The target was a viral A-type inclusion protein from Mannheimia, or possibly one domain of it. Its binding site was a largely helical surface, rich in leucine and methionine, with polar and charged residues alongside.

Target sequence: MLLKQFNETLGQEFHANARNTRLKTDSLIKNSAEREVTKQDMELASQYMNELKGNLDKMVLELNNLKLKHPLALDLREDLNEMYHLMYKMLEIVNNALYLKYQGIELSKERKKEMDNEMASIKQQIQNKMSAVKYSAEELAREANTK

Starting minibinder, 91 residues: MDEDDFDFDDDDFDDDFDISDEEFDKISLEELKEKYFESRKKLREKYEKYSKVLKKKGLDVQNLVLEYRYDAIQLAQFVTYLMLKEKKENQ

Backbone model:
């Protein structure tokens, strides 16, 4: 089954890549907790943000290269693409805020509110899309088990 | 019904580390650190709960999406924490 092939091969690779980025982040958290924040800490955090974005880019590329025929699998791919795009935007907002701070640029109260509202909107859209992903994936799995 | 059958729409782990300017002015470095680690713990617990359900159902693609969501949110929270910690240190 094509979706099973996707899960076994592609999922393991991207899981390992995400886990590696998480381990680097955990190490940085541990090292920075008991000392003052340095410029290097912020540069490493930005680097890990870019690594995670790169992992998402690779995921999207591989997902779109799959030869899918089943309508539910096509729906699932569309929902996953949108989900990954929303996660990319969230990381981009945080990384841009870090960049502005690094440049010594303080955001106005209005700009901070706009950024907070954008983040809340993205979180809500991710939640809504997760429900669509759940539906498509469960229906696809149910059809696979009834044949 | 099965109590392990958790609804993804119950997604409140995104909000626990949102510190207002007013709140920031009142807390110490130690309180900021405590709040961050509490938020991190809640995020991890929610991820593990969802991941367990998805693995039990054999929904590996959805679990991968959940993992990237967790990693993205965790990193965003950490970057926010670093920025606030640095700001507090320089007061």
């Amino acid at each position: 089954m094509l979706l099973k092939q996707f899960n076994e091969t592609l999922g393991q690779e991207f899981h390992a890549n995400a886990r590696n980025t998480r381990l680097k982040t955990d190490s940085l958290i541990k090292n920075s907790a008991e000392r003052e924040v340095t410029k290097q800490d912020m540069e490493l955090a930005s680097q890990y943000m870019n690594e995670l974005k790169g992992n998402l880019d690779k995921m999207v590329l591989e997902l779109n290269n799959l030869k899918l025929k089943h309508p539910l699998a096509l729906d699932l791919r569309e929902d996953l693409n949108e989900m990954y795009h929303l996660m990319y935007k969230m990381l981009e907002i945080v990384n841009n805020a870090l960049y502005l701070k690094y440049q010594g640029i303080e955001l106005s109260k209005e700009r901070k509110k706009e950024m907070d509202n954008e983040m809340a909107s993205i979180k809500q859209q991710i939640q809504n899309k997760m429900s669509a992903v759940k539906y498509s994936a469960e229906e696809l799995a149910r059809e696979a088990n009834t044949k | 019904m099965d109590e392990d059958d958790f609804d993804f729409d119950d997604d409140d782990f995104d909000d626990d580390f949102d510190i207002s300017d007013e709140e920031f002015d009142k807390i110490s470095l130690e309180e900021l650190k405590e709040k961050y680690f509490e938020s991190r713990k809640k995020l991890r617990e929610k991820y593990e709960k969802y991941s367990k359900v998805l693995k039990k159902k054999g929904l590996d693609v959805q679990n991968l999406v959940l993992e990237y969501r967790y990693d993205a949110i965790q990193l965003a929270q950490f970057v926010t924490y670093l920025m606030l910690k640095e700001k507090k240190e320089n007061q």

All structures were computational predictions, and each outcome was calculated from the modelled interface rather than measured.

The binder initially engaged the site mainly through helix 3, whose V61, L64, V65, Y68, L75 and V79 lay against hydrophobic target residues. Helix 2 added contacts around target I29, and the acidic N-terminal loop reached the target's C-terminal region.

## Step 1: Y68F

Y68F was expected to weaken binding greatly. Binder Y68, in helix 3, had sat among target F14, A18, L52, N55, L56 and M59 and hydrogen-bonded to the F14 backbone. With phenylalanine, the binder could not be placed reliably. Only the hydroxyl was removed, suggesting that it helped to seat the ring.

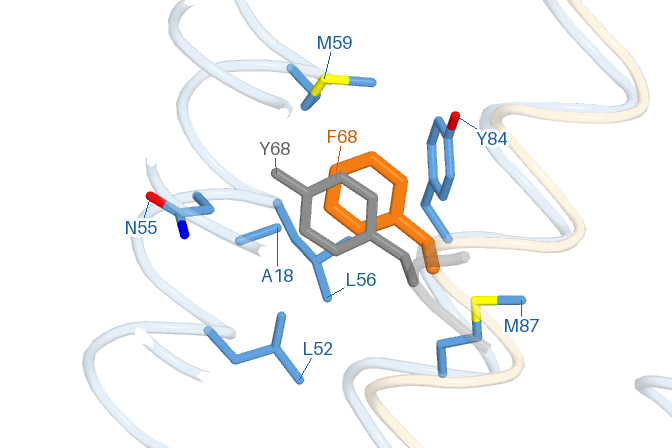
Y68F, with the old side chain in gray, the new in orange, and target residues including A18, L52 and M59 in blue. Each close-up shows one of several predicted models, with close polar atoms joined by dashes; a bond that most other predictions lack is treated as absent in the text.

## Step 2: D60H+Y68I

For D60H+Y68I, predicted binding was far lower than for the starting design. Binder D60, at the start of helix 3, had touched target N7, but the variant had no dependable binding mode. Isoleucine lacks tyrosine's reach and hydroxyl, a plausible cause, although D60H may have contributed.

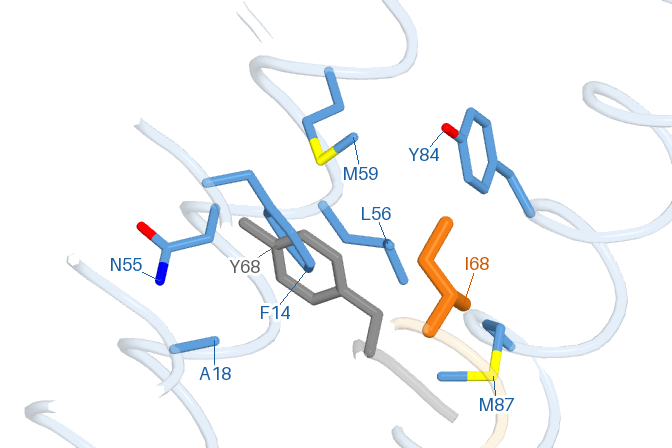
Y68I near target F14, A18, L56 and M59.

## Step 3: K57R

The computed call on K57R was worse. In binder helix 2, lysine had only grazed target E138, and arginine found no lasting partner. Elsewhere, the salt bridge from binder K33 to target E34 disappeared, while one formed from binder D9 to target K134. These scattered changes did not clearly explain the decline.

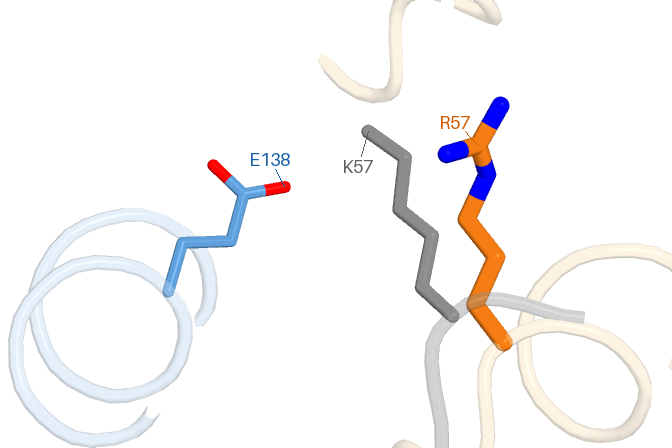
K57R with target E138.

## Step 4: D71I+L75F

In the D71I+L75F variant, the modelled interaction was greatly strengthened. In binder helix 3, I71 gave up aspartate's salt bridge to target R22 but still lay against R22 and L52, and added T21 and T25. One turn along, binder F75 kept target T25, Y48 and M49 and exchanged L52 for A45.

Fuller nonpolar packing probably outweighed the lost charge pair, though neither substitution could be credited alone. Both were carried forward in the best design so far.

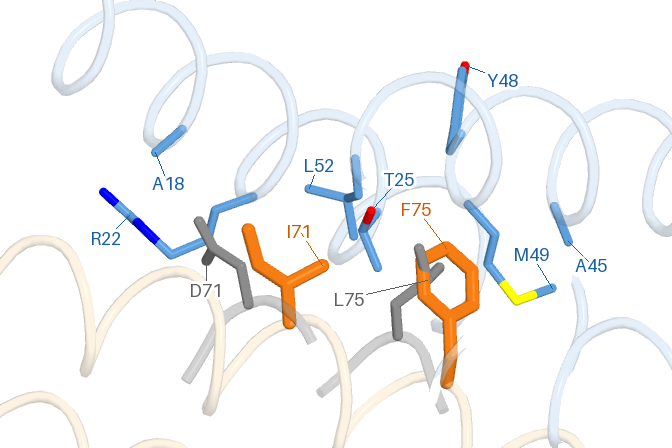
D71I+L75F among target R22, T25, A45, Y48, M49 and L52.

## Step 5: Q62F

The predicted outcome of Q62F was a less stable complex. Binder Q62, in helix 3, had touched target K134, and phenylalanine also reached M130 and V133. However, binder V65 lost target M130, so the ring may have displaced useful packing.

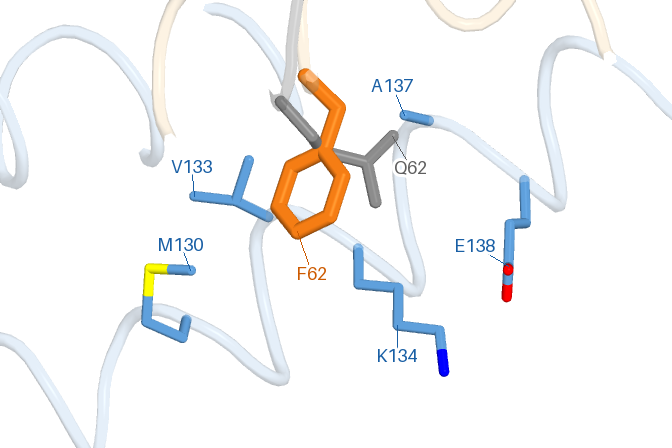
Q62F beside target M130, V133 and K134.

## Step 6: Y36F

Y36F, applied to the best design so far, yielded about the same predicted affinity and was not retained. Either ring at this helix 2 position rested on target I29, suggesting that the hydroxyl contributed little.

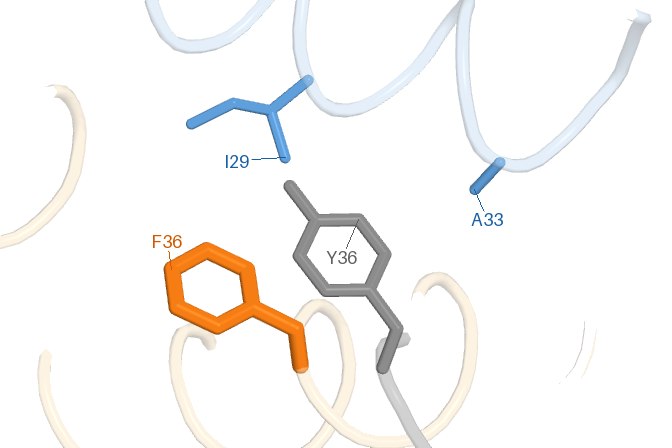
Y36F with target I29 and A33.

## Step 7: Y68S+F75K

The expectation for Y68S+F75K was much weaker binding. Binder Y68, by now without its backbone hydrogen bond, had still filled the pocket around target L52, L56, M59 and M87, while binder F75 lay against target Y48 and M49. No reliable arrangement emerged for the variant. Serine probably left a cavity and lysine brought charge to a nonpolar patch, but their effects were not separated.

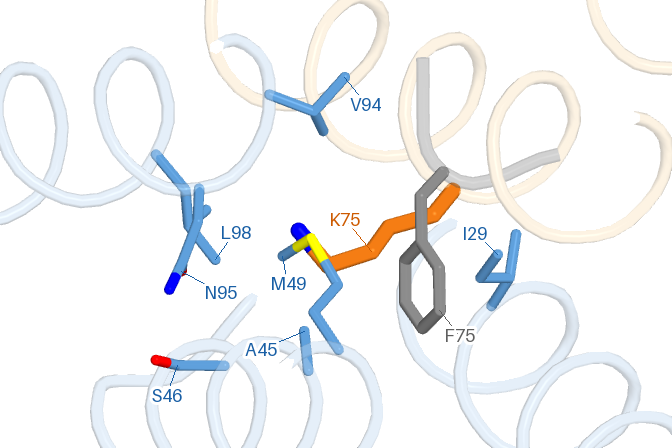
F75K, with the variant superimposed on the earlier pose, near target A45, M49, V94 and L98.

## Step 8: Y36D

For Y36D, computed binding was much lower. The binder's tyrosine had covered target I29, whereas the aspartate variant could not be positioned with confidence. Since phenylalanine was tolerated, this position appeared to need a nonpolar surface that a short, charged side chain could not supply.

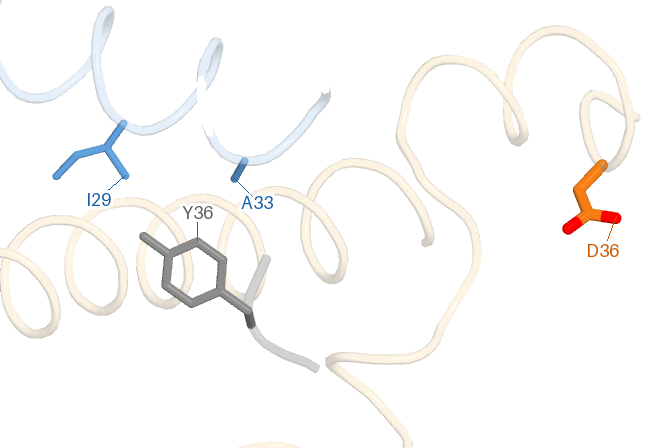
Y36D, with the variant superimposed on the earlier pose, beside target I29 and A33.

## Step 9: D9E+E89D

The predicted call on D9E+E89D was no appreciable difference, and the pair was not kept. Neither original binder residue had a persistent target contact in the best design so far. Binder E9, in the N-terminal loop, reached target S131, while D89, late in helix 3, remained unengaged. Conserving charge at these peripheral positions apparently mattered little.

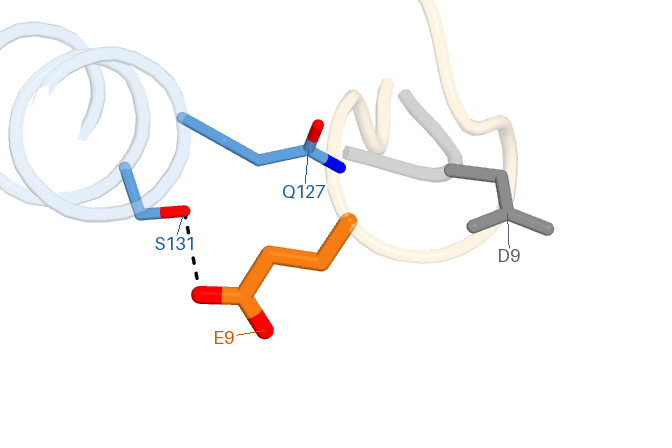
D9E, with the old binder superimposed on the new pose, near target Q127 and S131.

## Step 10: K55E+L64A

In the K55E+L64A variant, the predicted interaction was severely weakened. Binder L64, in helix 3, had contacted target L10, F14, H15 and M59, whereas alanine reached only F14 and H15. Binder position 55, in helix 2, had no stable target partner before or after. Lost hydrophobic packing was the likelier cause, although the charge reversal could not be excluded.

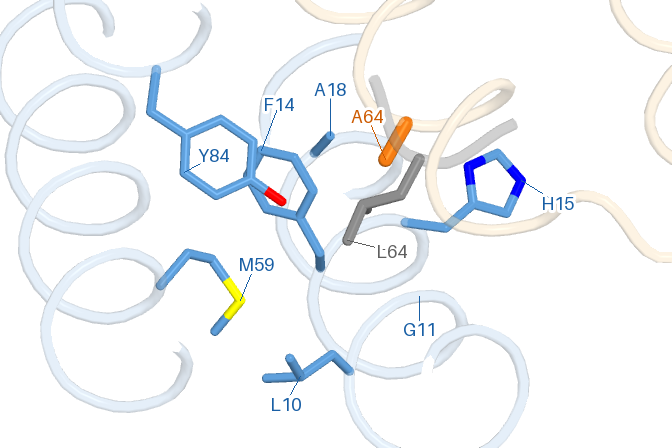
L64A among target L10, F14, H15 and M59.

## Step 11: Y47A+V79I

The modelled outcome of Y47A+V79I was a strongly destabilized complex. Binder Y47, in helix 2, had leaned on target R22 and hydrogen-bonded to it, while V79, in helix 3, fitted against target V94, A97 and L98. Neither replacement held a contact, and the binder shifted. Loss of the tyrosine, crowding by the larger isoleucine, or both could have been responsible.

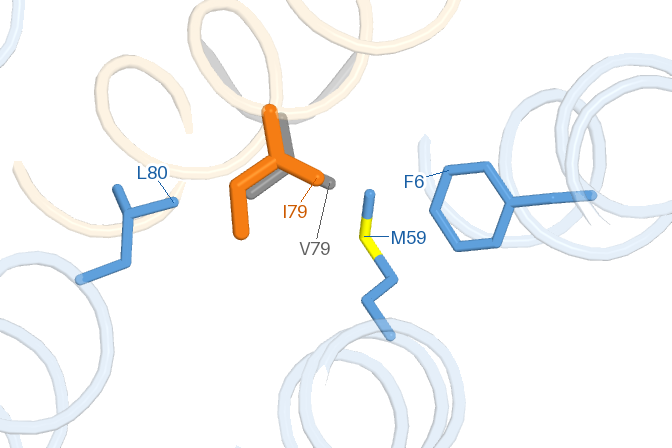
V79I, with the old binder superimposed on the new pose, near target F6, M59 and L80.

## Step 12: D60Y

D60Y, applied to the best design so far, yielded a binder predicted to be tighter, and it was carried forward with D71I+L75F. Aspartate had rested against target N7, while tyrosine only brushed N7 and H15. Elsewhere, binder A72 gained target M90, and binder Q62 moved from target K134 to M130. The tyrosine's own contacts did not explain the gain, which may have reflected a small adjustment of helix 3.

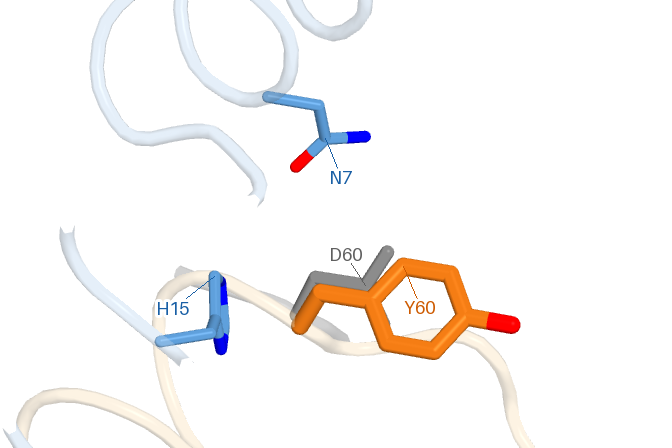
D60Y with target N7 and H15.

## Step 13: Q62F+R69M

Q62F+R69M was expected to weaken binding sharply. In binder helix 3, Q62 had touched target M130, and R69 had touched target I126. The variant bound in a different arrangement, with F62 near target L63, L76 and L80, and M69 against target L56, L80, M83 and Y84. Making both polar positions hydrophobic may have favored a competing, poorer fit.

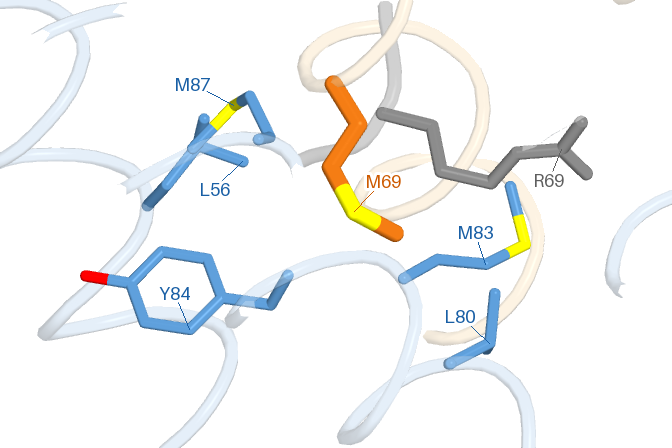
R69M, with the old binder superimposed on the new pose, near target L56, L80, M83 and Y84.

## Step 14: E3F+Y68V

For E3F+Y68V, predicted binding was far lower. Binder position 3, in the loop, made no sustained contact in either form. Binder V68 kept target L52, L56 and M87 and gained L91, but lost A18, N55 and M59. The binder shifted, separating its I71 from target T25 and its F75 from target Y48. Valine was probably too short for the pocket, although it was not tested alone.

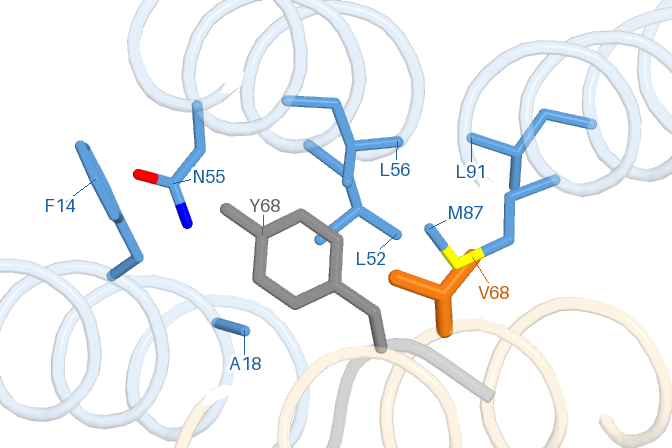
Y68V among target A18, L52, L56, M87 and L91.

## Step 15: R40P+V79E

The computed call on R40P+V79E was far worse. Binder R40, in helix 2, had lain against target I29 and hydrogen-bonded to its backbone, and proline did neither. The binder adopted another orientation, in which E79 left the target patch of V94, A97 and L98, touched target F14 and hydrogen-bonded to target Y84. Proline may have distorted the helix, and glutamate probably suited the original nonpolar patch poorly.

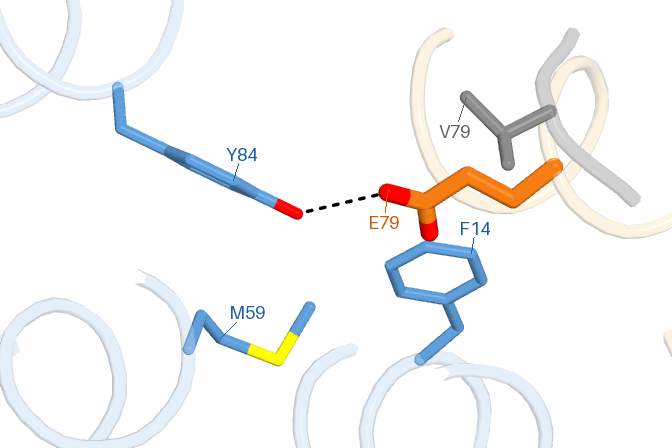
V79E, with the old binder superimposed on the new pose, near target F14, M59 and Y84.

## Step 16: F37M+Y47W

In the F37M+Y47W variant, the modelled interaction was essentially preserved, and the pair was not adopted. In binder helix 2, M37 touched target A33 as phenylalanine had. Binder W47 stayed against target R22 without tyrosine's hydrogen bond, suggesting that an aromatic face mattered more there than the hydroxyl.

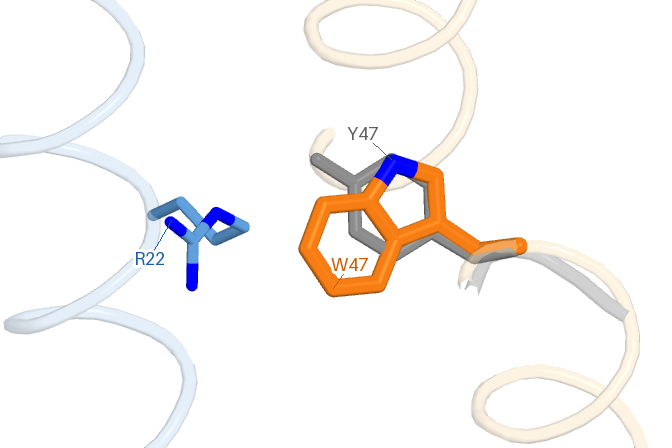
Y47W with target R22.

## Final design and interface preferences

The best design overall was D60Y+D71I+L75F, which had a confidently modelled interface and far better predicted binding than the start.

Final sequence: MDEDDFDFDDDDFDDDFDISDEEFDKISLEELKEKYFESRKKLREKYEKYSKVLKKKGLYVQNLVLEYRYIAIQFAQFVTYLMLKEKKENQ

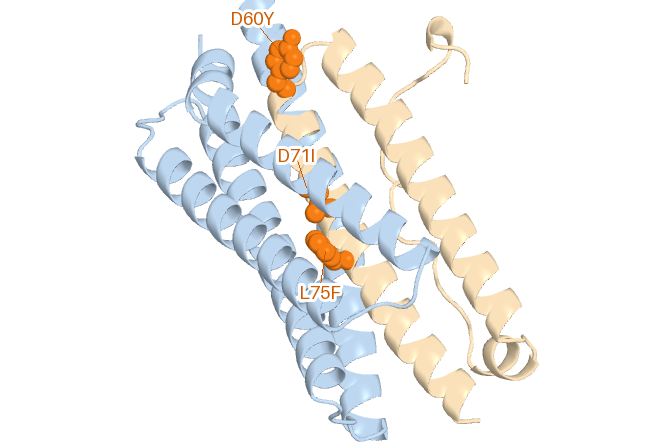
The final complex, with the target in pale blue, the binder in pale orange and side chains that differ from the start as orange spheres.

The predictions favored a long binder helix with a closely fitted hydrophobic face. At its center was Y68, in the pocket around target L52, L56 and M59, and every variant that replaced it fared far worse, even with phenylalanine. Binder I71 and F75 together suited the surface around target T25, Y48 and M49. Leucine at binder position 64 and valine at 79 also appeared to suit their nonpolar patches, though that evidence came only from paired substitutions. Tyrosine was preferred to aspartate at position 60, for unclear reasons.

On the flank, the predictions favored aromatic residues at binder positions 36 and 47, against target I29 and R22 respectively. Polar contacts bordered the final interface, including salt bridges from binder E67, K85 and E86 to target R22, E36 and K101. The predictions argued against shrinking binder positions 64 or 68, placing charge at 36, 75 or 79, introducing proline into helix 2, and adding hydrophobic bulk at 62, alone or with methionine at 69.